Q: The target is UPF0235 protein CFBP5473_02095 from Rhizobiaceae: MEHHLSDGRLSQGEAWQQFGDHLRLSVRLTPSGGRDSIDGLEQDADGQTFVKARVTAVPENGKANKALVALLSKSLKRPKSSITFISGETSRKKILRLDGEPEDLIISLQKLLSL

The starting antibody Fv, with heavy (HC) and light (LC) chains each numbered sequentially, is: VH: EVQLVESGGGLVQPGRSLRLSCTASGFTLSGVFMDWVRQAPGKGLEWVAEIISYGSRTHTEYAESVKGRFTISRDDSKSIVYLQMNSLRTEDTALYYCTRLATPVIGPGGIIGEAVWGKGTTVTVSS VL: DIQMTQSPSSVSASVGDRVTITCRASQSIDSKLNWYQQKPGKAPKLLIYKASNLASGVPSRFSGSGSGTDFTLTISSLQPEDFASYFCQQGYSDVITFGGGTKVEME

The two are predicted to dock like this:
């Protein structure tokens, strides 16, 4: 049994957790930003790592959350329906579920974060 | 301490094959994009191919000019990236660099984004 | 493929000059553009990543700007060690492409 599957830990990057049929992604979202973009990684004071994202949409009425899903869908070339919230819908720190082959998703994230 | 060392270049006739090797040290290949970039004498940089492996998955990409003739591969246990070059043409004559282009490597201390280039290995295709 | 058009192809300049090099992408690449410096007989060296971020150890006289399709590398006060060739490179698409290069040479 693989280590990361048994405890949900990722083999790299604390911003995501690998499961059998999906990935959980930790995101820090800045609404009302200058543009929609994935800005890299950051680590908070507790040692947790997040993918930094910003969207131009305002935070009210779920607009920023919808824009985040659209941004991730475009950036990872995955359907919006495969991207859902696990937690943090009213918080800047969010956890999303990304459906799909976890290792392929990790490769896509590495491409996205590299440039 | 991070190093890339290319080998396997030489003089070959058109239509022949060569295999280039790139030995990586100071980092682990898993989850890292590795690329071949070439430079013809007196010319600019031309990207050739890219590989990434993570777990059981491997993704490759090729420049249109080499698709069907070149194959990029790797052996993680030896920390070597290969470029198999078949059906070589005179326009493939170049200095071939192995590189880890500007990419973040996620590690215990956060983001490591330093680009790394080897010194290159020369391929001359001439009749 | 995304074409990267770099201009000028060469520039003659003196120590202390401000040098500006431009790179235009055939489609939007957001900010996924890098700049490299290459001296004769040497491998390229990363200067700028993601359009505007200085790579480690790069002097502050180098700066990058732009997003979308139009990008600029600026050397604010040219030094003797800056005579070299410069290349832009996009990593937006799965197929990577470089600009044709700009040679900065001593007047």
């Amino acid at each position: 049994m693989e280590h990361h599957l048994s405890d949900g830990r990722l083999s790299q990057g604390e911003a995501w957790q690998q499961f059998g049929d999906h990935l959980r992604l930790s995101v820090r979202l800045t609404p009302s930003g200058g543009r929609d973009s994935i800005d890299g990684l950051e680590q908070d004071a507790d040692g947790q790592t997040f993918v930094k994202a910003r969207v131009t949409a305002v935070p009210e009425n779920g607009k920023a959350n919808k824009a985040l899903v659209a941004l991730l869908s475009k950036s990872l070339k995955r359907p919006k329906s495969s991207i859902t919230f696990i937690s943090g819908e009213t918080s800047r720190k969010k956890i999303l579920r990304l459906d799909g082959e976890p290792e392929d998703l990790i490769i896509s994230l590495q491409k996205l974060l590299s440039l | 301490e991070v190093q890339l060392v290319e080998s396997g270049g030489g003089l070959v006739q058109p239509g022949r094959s060569l295999r280039l090797s790139c030995t990586a040290s100071g980092f682990t290949l898993s989850g890292v994009f590795m690329d071949w970039v070439r430079q013809a004498p007196g010319k600019g940089l031309e990207w050739v191919a890219e590989i990434i492996s993570y777990g059981s998955r491997t993704h490759t990409e090729y420049a249109e000019s080499v698709k069907g003739r070149f194959t990029i591969s790797r052996d993680d246990s030896k920390s070597i990236v290969y470029l198999q070059m078949n059906s070589l043409r005179t326009e493939d004559t170049a200095l071939y660099y192995c590189t880890r282009l500007a990419t973040p490597v996620i590690g215990p201390g956060g983001i490591i984004g330093e680009a790394v280039w080897g010194k290159g290995t020369t391929v001359t295709v001439s009749s | 493929d995304i074409q990267m058009t770099q201009s000028p192809s060469s520039v003659s300049a003196s120590v202390g000059d401000r040098v500006t090099i431009t790179c235009r992408a055939s489609q939007s690449i957001d900010s996924k553009l890098n700049w490299y410096q290459q001296k004769p007989g040497k491998a390229p060296k990363l200067l700028i990543y993601k359009a505007s971020n200085l790579a480690s150890g790069v002097p502050s006289r180098f700066s990058g700007s732009g997003s979308g399709t139009d990008f600029t590398l600026t050397i604010s006060s040219l030094q003797p060690e800056d005579f070299a060739s410069y290349f832009c490179q996009q990593g937006y698409s799965d197929v990577i492409t470089f600009g044709g290069g700009t040679k900065v040479e001593m007047e």

A: All structures and outcomes here are computed predictions, untested by experiment.

Q: Does the candidate with HC S30N, HC G31L and LC G91R lose or gain affinity?

A: It gains predicted affinity and becomes the parent sequence. Both glycines only graze the target. In a shifted pose, HC Leu31 rests against target Ile106, Ile107 and Gln110, while LC Arg91 meets target Ser114 and hydrogen-bonds to the Leu115 backbone. The added side chains probably fill empty space. HC position 30 makes no lasting contact either way.

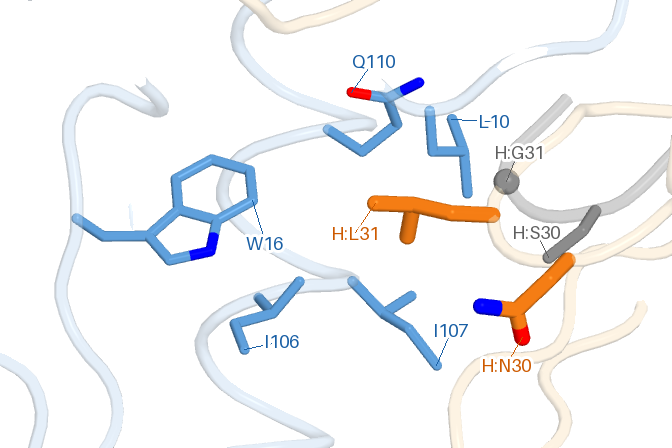
HC G31L and S30N (old side chains gray, new orange) are shown with target Ile106, Ile107 and Gln110 (blue). Here and below, any dashes link polar atoms that lie close in one sampled model; some don't hold up in repeat predictions, and the text doesn't count them.

Q: Do HC R57Y, HC E114Y and LC K32L favour binding or disfavour it?

A: They strongly disfavour predicted binding, leaving no reliable pose. The mutations remove HC Arg57's salt bridge to target Asp104 and LC Lys32's hydrogen bond to the target Leu112 backbone. Those losses may matter more than that of peripheral HC Glu114.

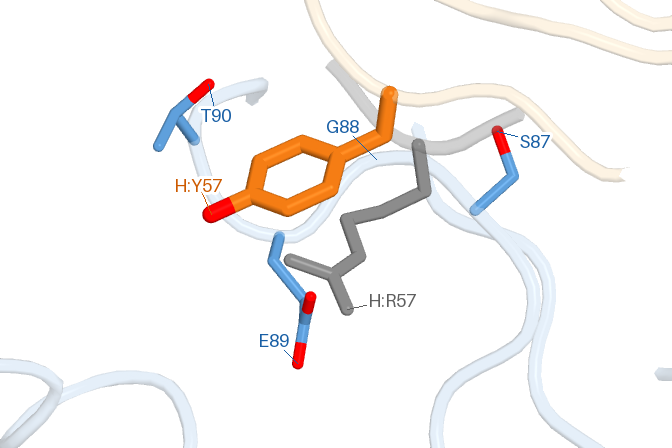
HC R57Y is shown with target Ser87 to Thr90, the old binder overlaid on the new pose.

Q: Is binding worse or better with HC I52N and I112R?

A: Far worse, with no dependable pose predicted. In the parent sequence, HC Ile52 lies against target Gln110 and HC Ile112 against target Leu115. Polar or charged replacements may spoil that packing.

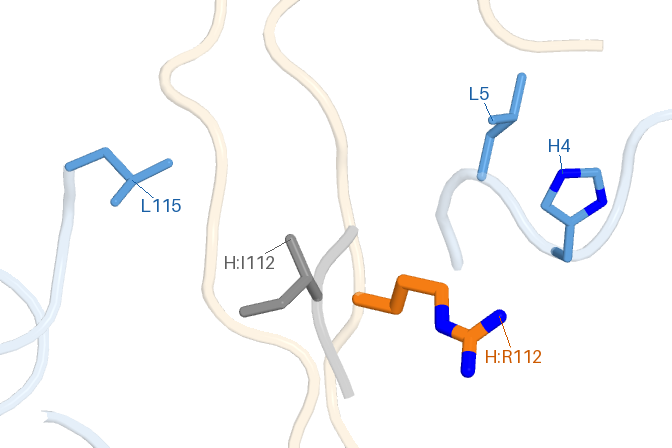
HC I112R is shown with target His4, Leu5 and Leu115.

Q: How would HC F33L and LC K32Y change engagement?

A: They strengthen modelled engagement and are kept. HC Phe33 spans target Gln110, Lys111 and Ser114, whereas leucine retains only Lys111. LC Tyr32 trades lysine's bond to target Leu112 for packing there and a hydrogen bond to target Ser75. The pose shifts, pairing the HC Ile106 backbone with target Leu41 and Gln43, which may contribute.

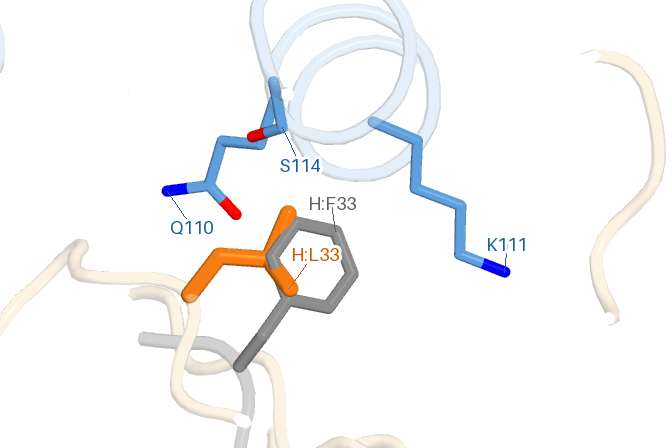
HC F33L is shown with target Gln110, Lys111 and Ser114.

Q: Is affinity lost or gained with HC L33Y and LC D30Y?

A: Predicted affinity falls sharply, and no convincing pose emerges. HC Leu33 touches target Lys111, and LC Asp30 forms a salt bridge with target Lys74. Tyrosine cannot supply that charge, and its hydroxyl may fit poorly at HC position 33, where phenylalanine is accommodated.

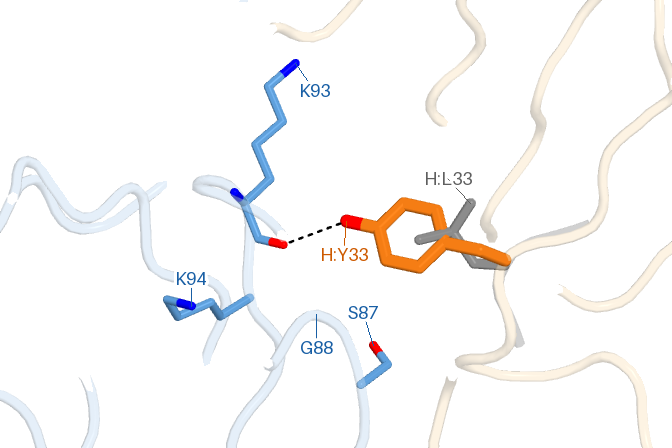
HC L33Y is shown with target Ser87, Gly88, Lys93 and Lys94, the old binder overlaid on the new pose.

Q: Do HC G26T, LC S31R and LC N53D favour or disfavour binding?

A: They heavily disfavour it in the prediction. LC Ser31 only brushes target Arg35, but arginine presses against it, suggesting charge repulsion. The other new residues lose already faint contacts. As the pose shifts, HC Ile106 also loses its backbone bond to target Gln43.

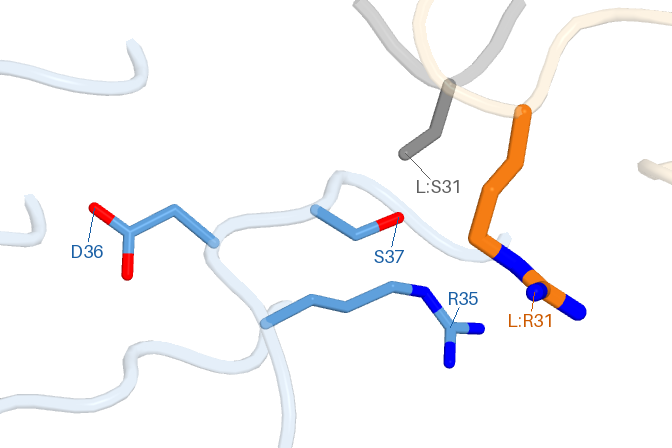
LC S31R is shown with target Arg35, Asp36 and Ser37.

Q: Is binding worse or better with HC V105K and LC S31D?

A: Better, as computed, and both carry forward. Unlike serine, LC Asp31 forms a salt bridge with target Arg35 and hydrogen-bonds to target Ser37. HC Lys105 gives up valine's contact with target Leu41, and HC Ile106 loses its backbone bonds in the shifted pose. The complementary charge plausibly outweighs these losses.

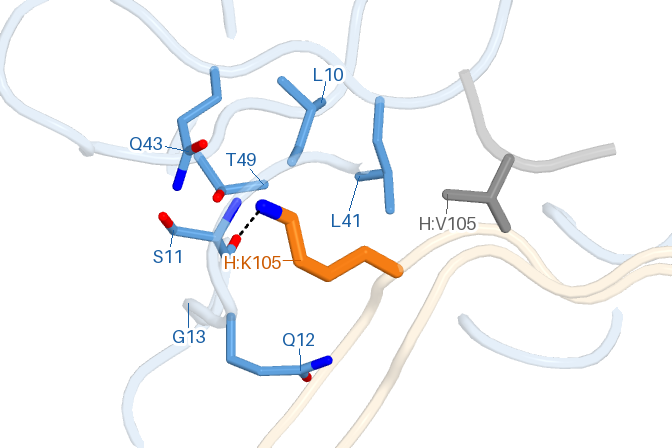
HC V105K is shown with target Leu10, Leu41 and Gln43, the old binder overlaid on the new pose.

Q: How would LC Y32N and Y49M change engagement?

A: Predicted engagement is about unchanged, so the parent sequence stays. LC Asn32 loses tyrosine's contact with target Leu112, while LC Met49 takes over the packing against target Leu115. The pose adjusts, bringing LC Arg91 against that leucine too. Neither aromatic ring seems essential.

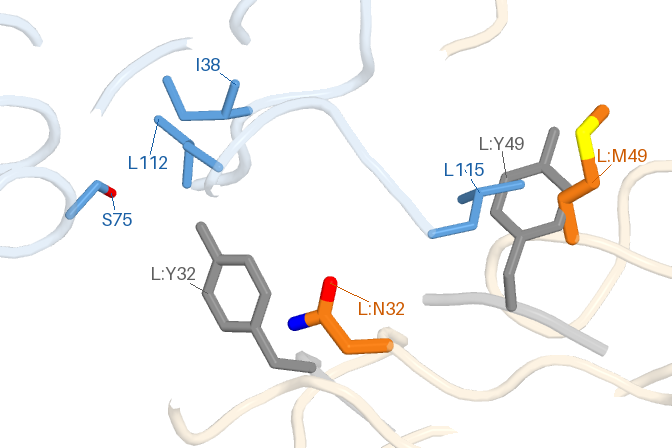
LC Y32N and Y49M are shown with target Ser75, Leu112 and Leu115.

Q: Does the candidate with HC I106R and G109A lose or gain affinity?

A: It loses predicted affinity. HC Arg106 meets target Leu41 as isoleucine does, and HC Ala109 adds only a glancing touch. HC Leu101 parts from target Ser114 and LC Tyr32 from target Leu112, but hydrogen bonds form elsewhere, so the contacts do not clearly explain the decline.

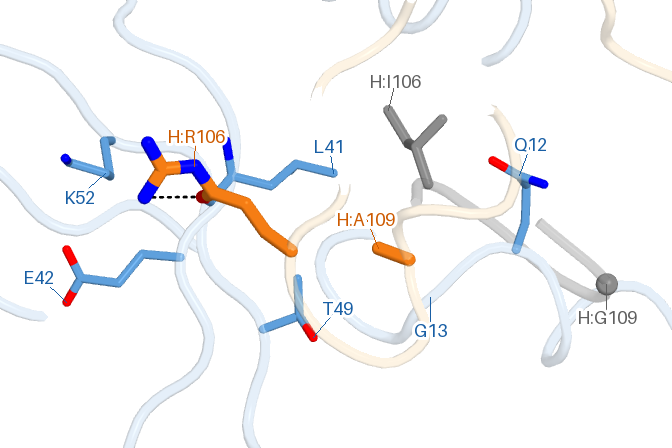
HC I106R and G109A are shown with target Gly13, Leu41 and Glu42, the old binder overlaid on the new pose.

Q: Do HC P104I and I112T favour binding or disfavour it?

A: They favour predicted binding and join the parent sequence. HC Pro104 sits against target Leu41 and Leu113. Isoleucine makes backbone hydrogen bonds with both and nestles against target Gly40, Leu113 and Leu115. Its backbone NH, which proline lacks, may help the loop pair with the target. HC position 112 has no stable contact before or after.

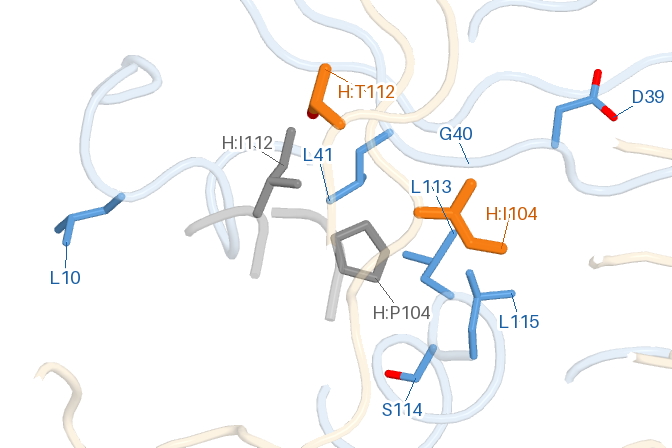
HC P104I and I112T are shown with target Gly40, Leu41, Leu113 and Leu115.

Q: Is binding worse or better with HC L33D and LC Y49K?

A: Much worse, with no trustworthy pose predicted. HC Leu33 and LC Tyr49 lie against target Lys111 and Leu115 respectively. Aspartate might seem a match for lysine, but burying charges at packing contacts is costly, which could explain the result.

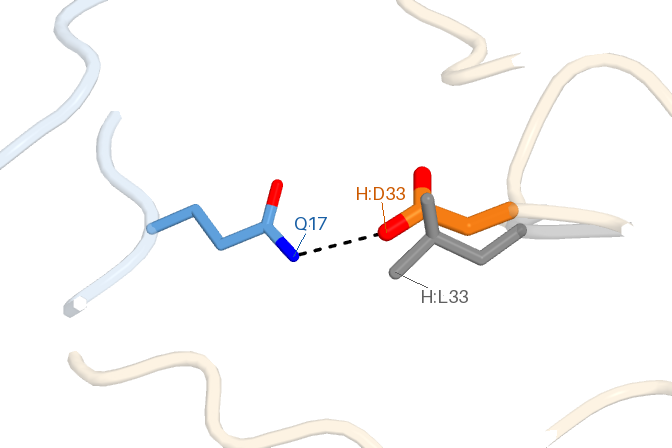
HC L33D is shown with target Gln17, the old binder overlaid on the new pose.

Q: How would HC I104P and K105V change engagement?

A: They leave modelled engagement much the same and are not kept. Proline loses isoleucine's backbone bonds but still touches target Leu115. Valine packs against target Leu41, which lysine only skims, and HC Thr103 gains contacts with target Leu113 and Ser114. These gains may compensate, suggesting the loop has more than one workable arrangement.

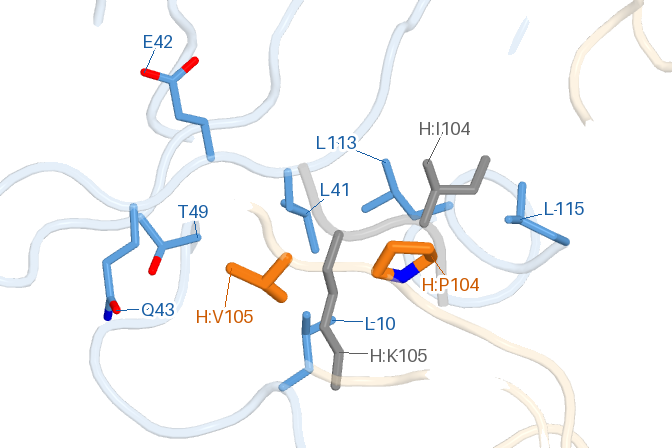
HC I104P and K105V are shown with target Leu41, Leu113 and Leu115.

Q: Is affinity lost or gained with HC S53P and LC N53F?

A: A large loss is predicted. Both original residues make little contact, whereas HC Pro53 bonds through its backbone to target Gln110 and LC Phe53 leans on target Arg35 and Arg54. However, the pose shifts, separating HC Leu31 from target Ile106 and Gln110, and HC Leu33 from target Lys111. The new contacts apparently cannot replace that packing.

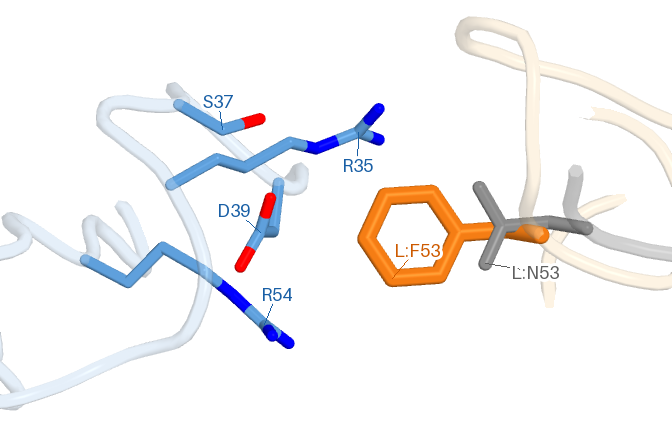
LC N53F is shown with target Arg35, Asp39 and Arg54.

Q: Do HC L31D and LC S52T favour or disfavour binding?

A: They disfavour predicted binding. HC Leu31 covers target Ile106, Ile107 and Gln110, while aspartate hardly reaches Gln110, which also loses its hydrogen bond with HC Thr103. LC Thr52 loses only serine's faint touch on target Arg35, so the lost hydrophobic packing is the likelier cause.

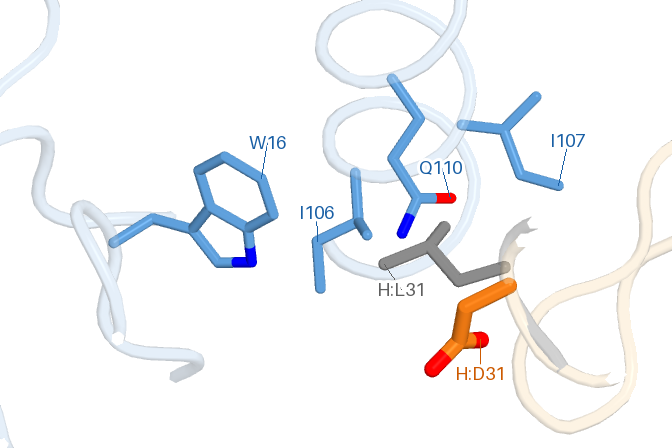
HC L31D is shown with target Trp16, Ile106, Ile107 and Gln110.

Q: Is binding worse or better with HC S56T and L101M?

A: Neither, by prediction, so the parent sequence stands. HC Thr56 keeps serine's hydroxyl and its hydrogen bonds to target Glu103. HC Met101 sits more loosely than leucine against target Ser114 and Leu115, perhaps offset by new contacts there from HC Ile104 and LC Arg91.

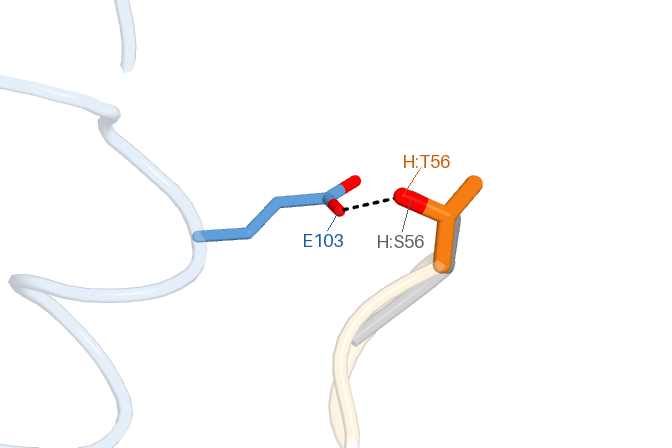
HC S56T is shown with target Glu103.

Q: Which design is best overall?

A: The candidate carrying HC S30N, G31L, F33L, P104I, V105K and I112T with LC S31D, K32Y and G91R is predicted to bind far better than the start: VH: EVQLVESGGGLVQPGRSLRLSCTASGFTLNLVLMDWVRQAPGKGLEWVAEIISYGSRTHTEYAESVKGRFTISRDDSKSIVYLQMNSLRTEDTALYYCTRLATIKIGPGGITGEAVWGKGTTVTVSS VL: DIQMTQSPSSVSASVGDRVTITCRASQSIDDYLNWYQQKPGKAPKLLIYKASNLASGVPSRFSGSGSGTDFTLTISSLQPEDFASYFCQQRYSDVITFGGGTKVEME

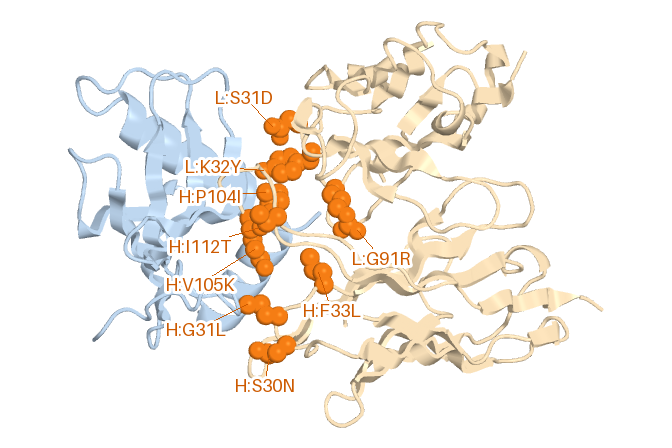
The whole final complex shows the target in pale blue and the binder in pale orange, with side chains that differ from the start as orange spheres.

Q: What does this target want from a binder?

A: The predictions favour hydrophobic side chains at HC Leu31, Leu33, Ile52 and Tyr54, along the target helix bearing Ile106, Ile107, Gln110 and Lys111. Beside them, the acidic target residues Glu101, Glu103 and Asp104 suit positive HC Arg57 and hydrogen-bonding HC Ser56 and His59.

They also favour nonpolar HC Ile104 and Ile106, whose backbones pair with target Leu41, and packing around target Leu115 from HC Leu101, LC Tyr49 and LC Arg91. Acidic LC Asp30 and Asp31 complement target Lys74 and Arg35.

Because the mutations come in groups, individual effects remain inferences. Still, the predictions argue against positive charge beside target Arg35, charged residues at HC positions 31 and 33 or LC position 49, removing the salt-bridging side chains, and adding peripheral contacts at the expense of helix packing.